Binding ribonuclease VapC with an antibody Fv

How can an antibody fit a surface where charges of both signs lie among hydrophobic side chains? This site on the bacterial ribonuclease VapC, built mostly of helices and loops, poses that problem: covering nonpolar surface is favorable, but burying an unpaired charge is costly. All structures and binding effects here come from a prediction model, not from experiments.

Target: MRVFIDTNLWAYRLDRREPDKSEFVGNWLRELALENEIVISTQVLIELRSVLTRKLKPALSWHDTRAALEALAEFEVVPANTSLVLDAHELSRARKLSWFDALIVEAAIRSGCERLYSEDLGHEQMIEELKVENPFISAE

Starting design: VH: QVQLVQSGAEVKKPGASVKVSCKAFGYTFTNTDSHWVRQAPGQGLEWVGWIDLEDGKTNYAQKFQGRVTMTRDTSISTAYMELSRLRSDDTAVYYCARGDETKPFDGIMDYWGQGTMVTVSS VL: DIQMTQSPSSVSASVGDRVTIACRASQSILFELNWYQQRPGKAPQLLIYAVKVLDSGVPSRFSGSGSGTDFTLTINSLQPEDFATYYCQQSLVHPYTFGGGTKLEIK

The predicted pose of the binder on its target:
Amino acid sequence: MRVFIDTNLWAYRLDRREPDKSEFVGNWLRELALENEIVISTQVLIELRSVLTRKLKPALSWHDTRAALEALAEFEVVPANTSLVLDAHELSRARKLSWFDALIVEAAIRSGCERLYSEDLGHEQMIEELKVENPFISAE
Amino acid sequence: QVQLVQSGAEVKKPGASVKVSCKAFGYTFTNTDSHWVRQAPGQGLEWVGWIDLEDGKTNYAQKFQGRVTMTRDTSISTAYMELSRLRSDDTAVYYCARGDETKPFDGIMDYWGQGTMVTVSS
Amino acid sequence: DIQMTQSPSSVSASVGDRVTIACRASQSILFELNWYQQRPGKAPQLLIYAVKVLDSGVPSRFSGSGSGTDFTLTINSLQPEDFATYYCQQSLVHPYTFGGGTKLEIK
């Protein structure tokens, strides 16, 4: 099936100060990739860049940040375009989502994902045909 | 200058134990991990396990579980690997390698010791 | 365990040649693929991490590419000092595993 992975899960994989969550995400990504197609968006890349350079301690270097973004860009990436922005604008009102969350959710919906993995959105929430799931809660 | 210096070569009999040391120079020891990797003569590389040098947490490859113990002494910036119940097929060069926290993920081994030859023969 | 398969097991090439070395994982390792160089009688040295990031001091004639299960190390304009064995290694999950190595021999 097609699955969308939100920014913070990628960030945990690269967060040396959260070794238990990083290890969990590594194992989880391995299992997920066996049976699923992984999808992200330009919004995920934009937010990840901000997290890696501003929130992580220590922050990733310029070279390591570039490597991480290039590596994630090898997945299917839903590009930002006018249509996505306008649909996310409507979705944010209809579902009372923050703007960046609406952009993520809209990218997941239009790419045909059945699951959106996120720590911050409501676990087991349904948005249209998209099921939101927190992998840290779903573990076993 | 980052450097890892290992203890000298060892010759052991089957059933014995060996303890290899790896002393670190030129960096903050507790900000890193120590990996241990072995190489049998004419063969490739095999990961043995890992120790977090700050808190002492370990992870061993299943093949070595129950026979390997990794420890550290932070006061002298030294990591140790002890392998017990030695067999002839444990004959290898044993390397320590640094996992630096500035790298984007675990398992990137950026500096290696010179290696310690362990020979197990009757 | 994730098996890492390298090909070829050995290659002979001349100074100035372009050489490629393949590495395949038995399942996806995303981008957590590293390359090491081991010169005869020496410890391995980190060459490339995260598929394509050159470690400090590594010449730009080395490059890495790939994603998922299929990865390539390329050496442009082979030099005499590049005579060595090259190993790929995955670091997504424990146990970390290495490819079987590719011995590069200079003609």
């Amino acid at each position: 099936m097609r699955v969308f992975i939100d920014t913070n899960l990628w960030a945990y994989r690269l967060d040396r100060r959260e070794p238990d969550k990083s290890e969990f995400v590594g194992n989880w990504l391995r299992e997920l990739a066996l049976e699923n197609e992984i999808v992200i968006s330009t919004q995920v890349l934009i937010e990840l860049r901000s997290v890696l350079t501003r929130k992580l301690k220590p922050a990733l270097s310029w070279h390591d940040t570039r490597a991480a973004l290039e590596a994630l860009a090898e997945f299917e990436v839903v590009p930002a375009n006018t249509s996505l922005v306008l649909d996310a604008h409507e979705l944010s009102r209809a579902r009372k989502l923050s703007w960046f969350d609406a952009l993520i959710v809209e990218a997941a919906i239009r790419s045909g994902c059945e699951r959106l993995y996120s720590e911050d959105l409501g676990h087991e929430q349904m948005i249209e045909e998209l099921k939101v799931e927190n992998p840290f809660i779903s573990a076993e | 200058q980052v450097q890892l210096v290992q203890s000298g070569a060892e010759v052991k009999k089957p059933g014995a134990s060996v303890k290899v040391s790896c002393k670190a120079f030129g960096y903050t020891f507790t900000n890193t991990d120590s990996h241990w990797v072995r190489q049998a003569p004419g063969q490739g590389l095999e990961w043995v396990g890992w120790i977090d040098l700050e808190d002492g947490k370990t992870n061993y490859a299943q093949k070595f579980q129950g026979r390997v113990t990794m420890t550290r002494d932070t006061s002298i910036s030294t990591a140790y690997m002890e392998l017990s119940r030695l067999r002839s097929d444990d004959t290898a060069v044993y390397y320590c390698a640094r996992g630096d926290e500035t790298k984007p993920f675990d398992g990137i081994m950026d500096y290696w010791g010179q290696g310690t030859m362990v020979t197990v023969s009757s | 365990d994730i098996q890492m398969t390298q090909s070829p097991s050995s290659v002979s090439a001349s100074v100035g040649d372009r050489v490629t070395i393949a590495c395949r994982a038995s399942q996806s390792i995303l981008f957590e693929l590293n390359w090491y160089q081991q010169r005869p009688g020496k410890a391995p040295q980190l060459l490339i991490y995260a598929v394509k990031v050159l470690d400090s001091g590594v010449p730009s004639r080395f490059s890495g590419s790939g994603s998922g299960t299929d990865f390539t190390l390329t050496i442009n304009s082979l030099q005499p000092e590049d005579f060595a064995t090259y190993y790929c290694q995955q670091s997504l999950v424990h146990p970390y595993t290495f490819g079987g190595g590719t011995k590069l021999e200079i003609k």

Numbering is sequential along each chain. Binder residues carry VH or VL, and all others belong to the target. Each variant is made from, and compared with, the working design, meaning the best so far.

Problem: What does VH D52→H in CDR-H2 do?

Solution: Predicted binding is improved, and the mutation is kept. The aspartate has no steady contact, while histidine grazes R16 and P19. Nearby, VH K57 and VH N59 gain polar contacts with E23, though VH D106 loses its salt bridge to R16. The benefit may be largely indirect.

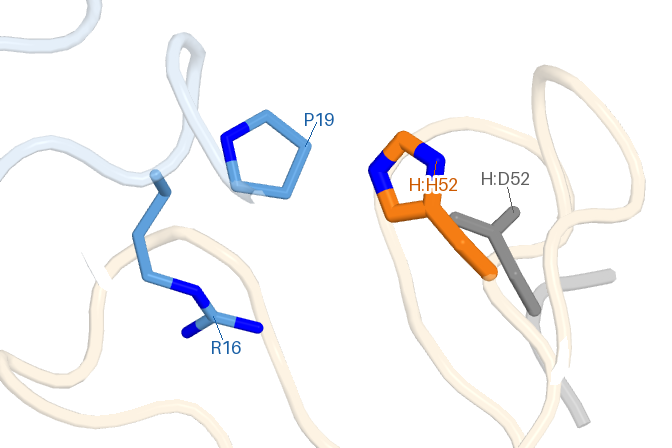
VH D52→H beside R16 and P19, with the old side chain gray, the new one orange and target residues blue. Each close-up shows one of several predicted models, with close polar atoms joined by dashes; the text goes by what most predictions agree on, which may be fewer bonds.

Problem: How do VH K103→W in CDR-H3 and VL V93→S in CDR-L3 fare together?

Solution: They are predicted to weaken binding greatly and are dropped. The lysine makes a backbone hydrogen bond with R16, and the valine rests against N27 and R30. The variant cannot be placed reliably, so contacts cannot show whether added bulk or lost packing is responsible.

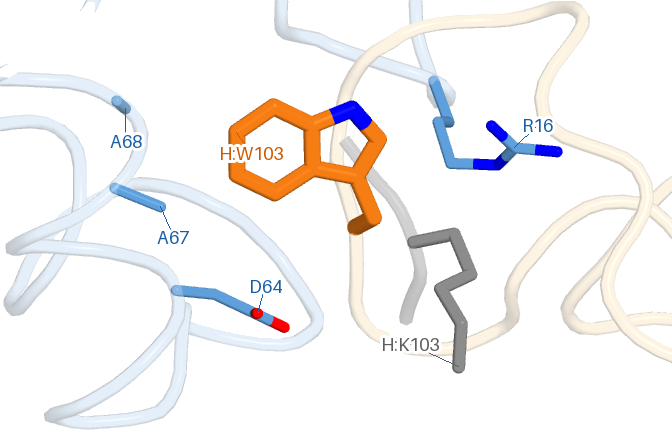
VH K103→W with R16, D64, A67 and A68.

Problem: What follows from VH E101→Y and VH D106→R, both in CDR-H3?

Solution: The pair is predicted to stabilize the complex and joins the working design. Tyrosine keeps the glutamate's contact with P58 and adds R16. Where aspartate only brushes R16, arginine hydrogen-bonds to its backbone and lies against R16 and P19. Fuller coverage of this region probably helps, though neither mutation can be credited alone.

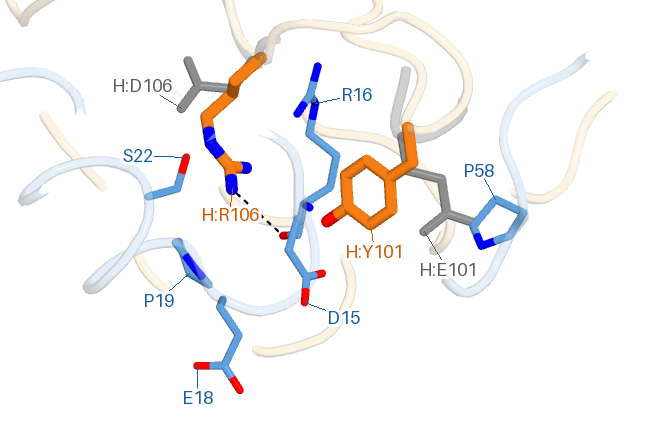
VH E101→Y and VH D106→R with target residues including R16, P19 and P58.

Problem: Do the conservative mutations VH D100→E in CDR-H3 and VL L92→I in CDR-L3 matter?

Solution: Predicted binding is sharply reduced, and neither is kept. The aspartate hardly reaches R16, whereas the leucine contacts G26 and R30 and makes a backbone hydrogen bond with R13. Extra length or altered branching may disturb the loops, but no dependable structure emerges to check this.

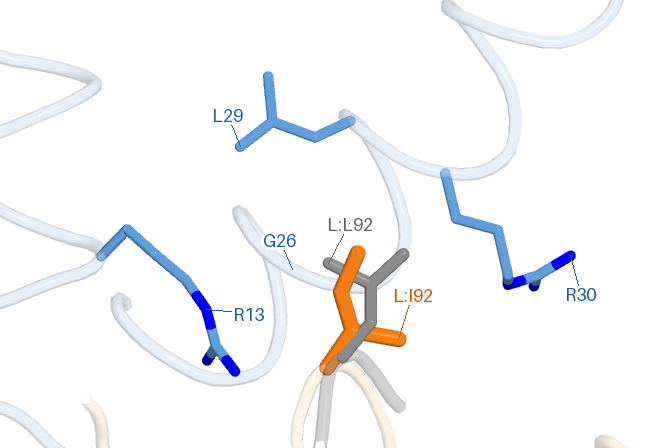
VL L92→I with R13, G26, L29 and R30.

Problem: What happens with VL F31→L in CDR-L1 and VL Y49→F in the framework?

Solution: The pair is predicted to destabilize the complex severely and is set aside. VL F31 covers A71, L72 and F75, while leucine meets only A71 and E74. Removing the hydroxyl of VL Y49 ends its hydrogen bond to D64, and the ring contacts A67 instead. Either loss could contribute.

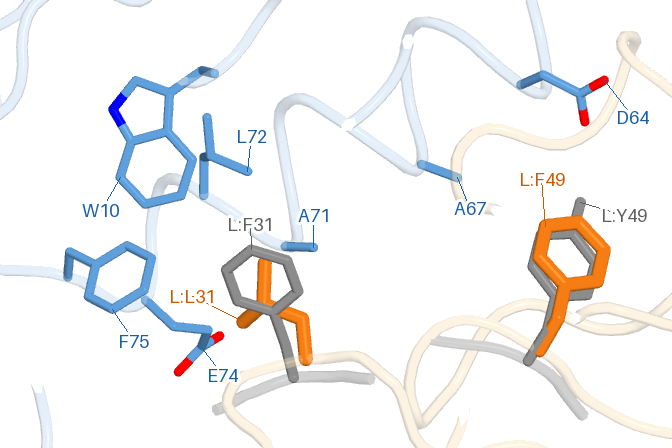
VL F31→L and VL Y49→F with target residues including D64, A67, A71, L72 and F75.

Problem: How does binding respond to VH K57→P in CDR-H2 with VH F105→R in CDR-H3?

Solution: It is predicted to be far weaker, so the working design stands. The lysine forms a salt bridge with D20, and the phenylalanine sits against L14. The variant's position is uncertain, but removing a charge pair and putting a charge beside leucine are both plausible costs.

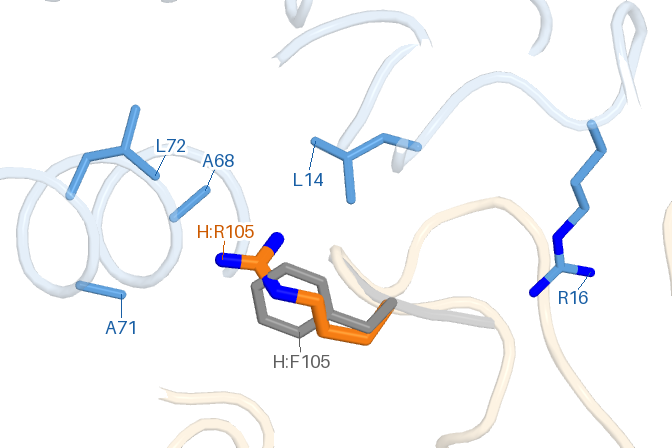
VH F105→R with L14, R16, A68, A71 and L72.

Problem: What about VH N31→E in CDR-H1 with VH T102→S in CDR-H3?

Solution: Predicted binding is reduced, and both are discarded. Each original residue rests on P58. Glutamate makes no lasting contact, and serine, lacking threonine's methyl group, only skims P58, L60 and D64. Looser packing around P58 is a likely cause.

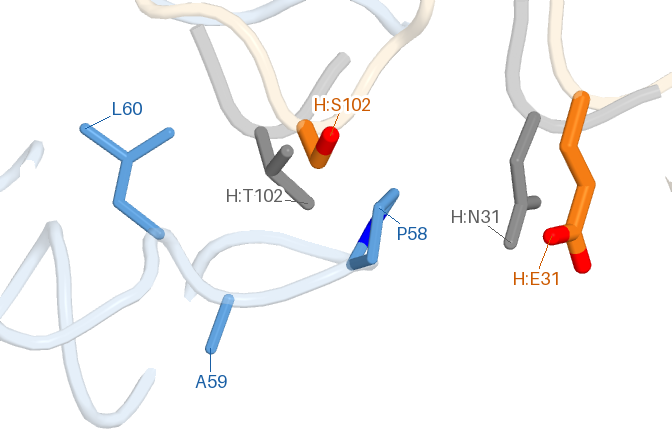
VH N31→E and VH T102→S with P58, A59 and L60.

Problem: What is the effect of VH K103→H in CDR-H3?

Solution: It is predicted to weaken binding and is not kept. The backbone hydrogen bond with R16 survives, but the salt bridge to D64 becomes a hydrogen bond. This suggests that D64 prefers a full positive charge to a mostly neutral ring.

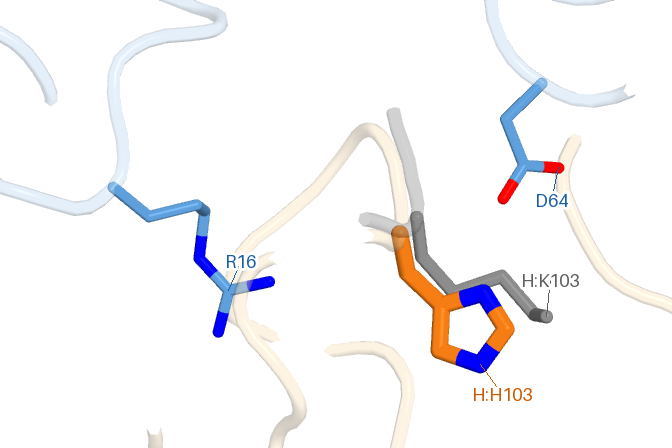
VH K103→H with R16 and D64.

Problem: How does the framework mutation VL Y49→D fare?

Solution: It is predicted to destabilize the complex, so tyrosine stays. Tyrosine lies against D64 and hydrogen-bonds to it. Aspartate instead brings a negative charge close to that carboxylate, and the two probably repel.

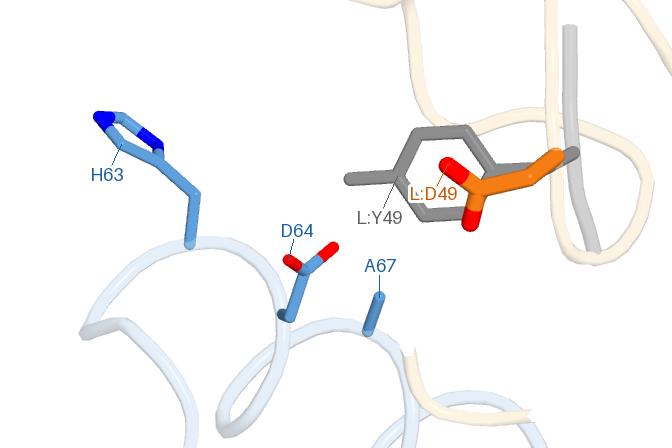
VL Y49→D with H63, D64 and A67.

Problem: What does VL H94→F in CDR-L3 do?

Solution: It is predicted to strengthen binding and is carried forward. Phenylalanine gives up histidine's hydrogen bond to E23 but still lies against that residue. Elsewhere, VH T30 gains a backbone hydrogen bond with R17, and VH R106 moves its hydrogen bond from the backbone of R16 to that of P19, nearing the positive R13. These mixed changes do not clearly explain the gain.

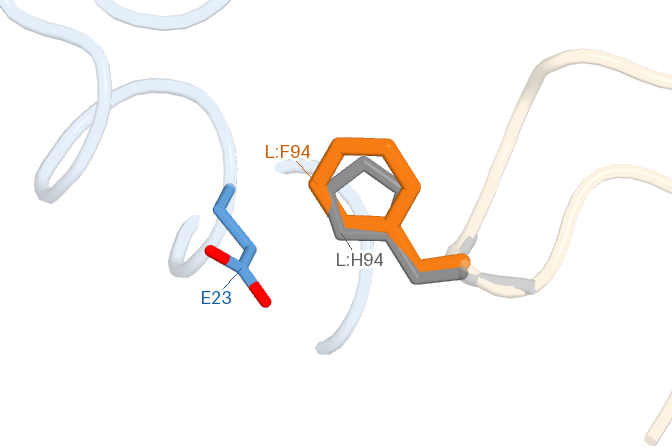
VL H94→F with E23.

Problem: What results from VH Y101→H in CDR-H3 with VL E32→D in CDR-L1?

Solution: Predicted binding is greatly reduced, and the pair is rejected. Aspartate preserves the glutamate's salt bridge to R13. Histidine keeps R16 but loses tyrosine's contacts with R17 and P58, while VH T30, VH N31 and VH E54 also release R17. That points toward the smaller ring, although its effect is not isolated.

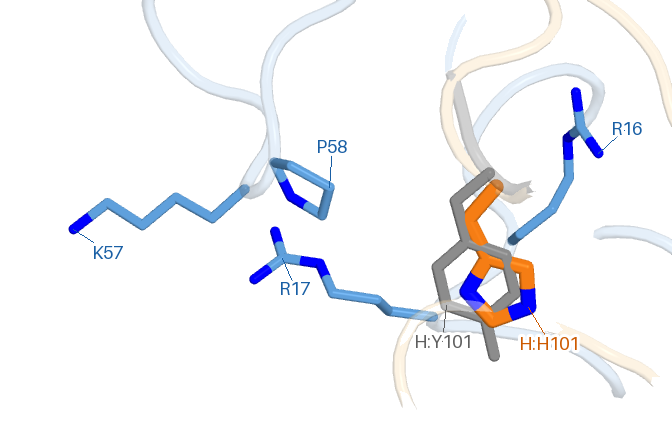
VH Y101→H with the target's R16, R17, K57 and P58.

Problem: How do VH F105→K in CDR-H3 and VL F94→K in CDR-L3 affect the complex?

Solution: They are predicted to destabilize it strongly, so both phenylalanines remain. The rings contact L14 and E23, respectively. Lysine might pair with E23 but seems poorly suited to L14, an inference left open because the variant has no reliable bound structure.

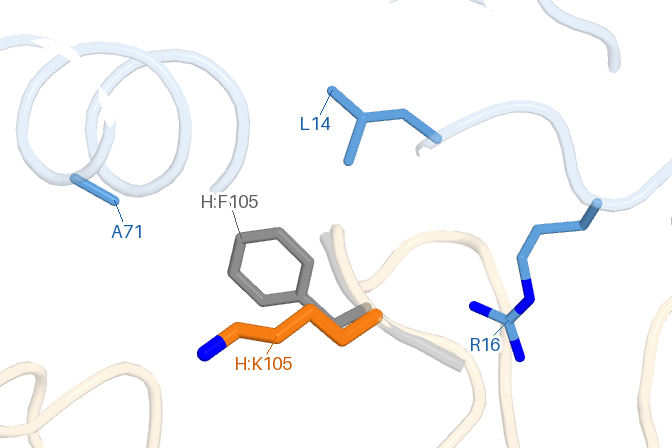
VH F105→K, overlaid on the working design's pose, with L14, R16 and A71.

Problem: What happens with VH D55→N in CDR-H2 and VH R106→P in CDR-H3?

Solution: Predicted binding is improved, and both are adopted. Asparagine, like aspartate, only grazes P19. Proline gives up arginine's hydrogen bond but settles against R13 and R16, removing the like charge beside R13. Neighboring VH P104 and VH F105 gain contacts with A67 and A68, respectively. Less repulsion and a stiffer loop may explain the result, though the two mutations are not tested separately.

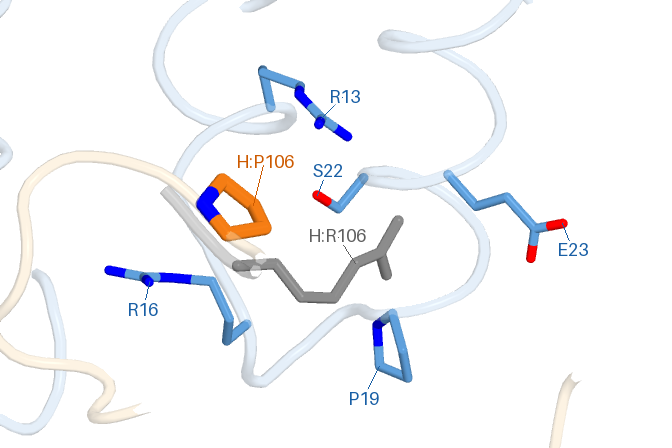
VH R106→P with R13, R16, P19, S22 and E23.

Problem: What does VL L30→F in CDR-L1 change?

Solution: Predicted binding is essentially unchanged, so leucine stays. The ring retains contact with L29 and F75 and also reaches A33 and I38, while VL L92 loses G26. The gains and the loss may cancel.

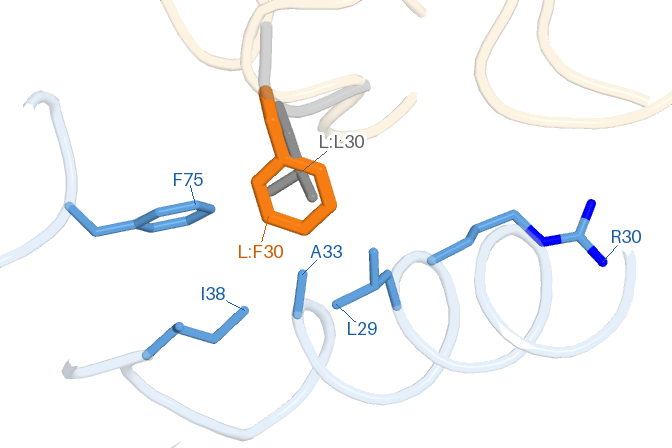
VL L30→F with L29, R30, A33, I38 and F75.

The best design overall carries VH D52→H, VH D55→N, VH E101→Y, VH D106→P and VL H94→F, and its predicted binding is greatly improved over the start.

Final design: VH: QVQLVQSGAEVKKPGASVKVSCKAFGYTFTNTDSHWVRQAPGQGLEWVGWIHLENGKTNYAQKFQGRVTMTRDTSISTAYMELSRLRSDDTAVYYCARGDYTKPFPGIMDYWGQGTMVTVSS VL: DIQMTQSPSSVSASVGDRVTIACRASQSILFELNWYQQRPGKAPQLLIYAVKVLDSGVPSRFSGSGSGTDFTLTINSLQPEDFATYYCQQSLVFPYTFGGGTKLEIK

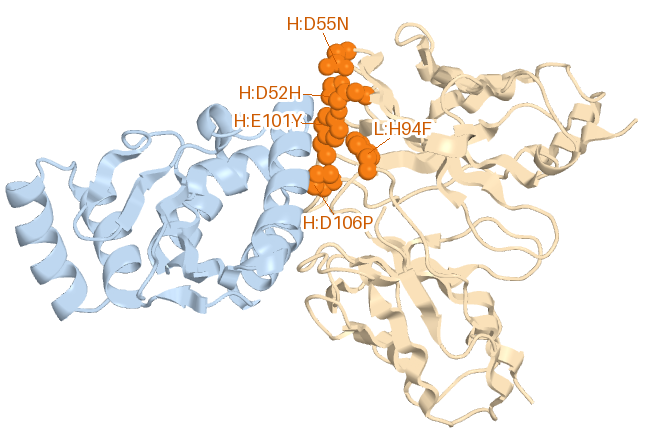
The final complex, with the target pale blue, the binder pale orange and side chains that differ from the start as orange spheres.

The predictions favor a CDR-H3 that fits closely around R16, with tyrosine at VH 101 spanning R16, R17 and P58, and proline at VH 106. Histidine at VH 52 supports this region, while VH N31 and VH T102 cover P58. Phenylalanines at VH 105 and VL 31 suit the hydrophobic patch of L14, A71, L72 and F75, and another is favored at VL 94. VL L92 and VL V93 lie along the helix bearing R30.

Around this packing, the favored designs give target charges a partner: VL E32 for R13, VH E54 for R17, VH K57 for D20, and VL Y49 for D64. Lysine is preferred to histidine at VH 103, although its salt bridge to D64 is absent from the final model. The predictions argue against an acid facing D64 and, less certainly because the evidence comes from paired mutations, against a positive charge at VH 105 or smaller side chains at VH 101 and VL 31. Extra bulk at VL 30 brings no predicted gain.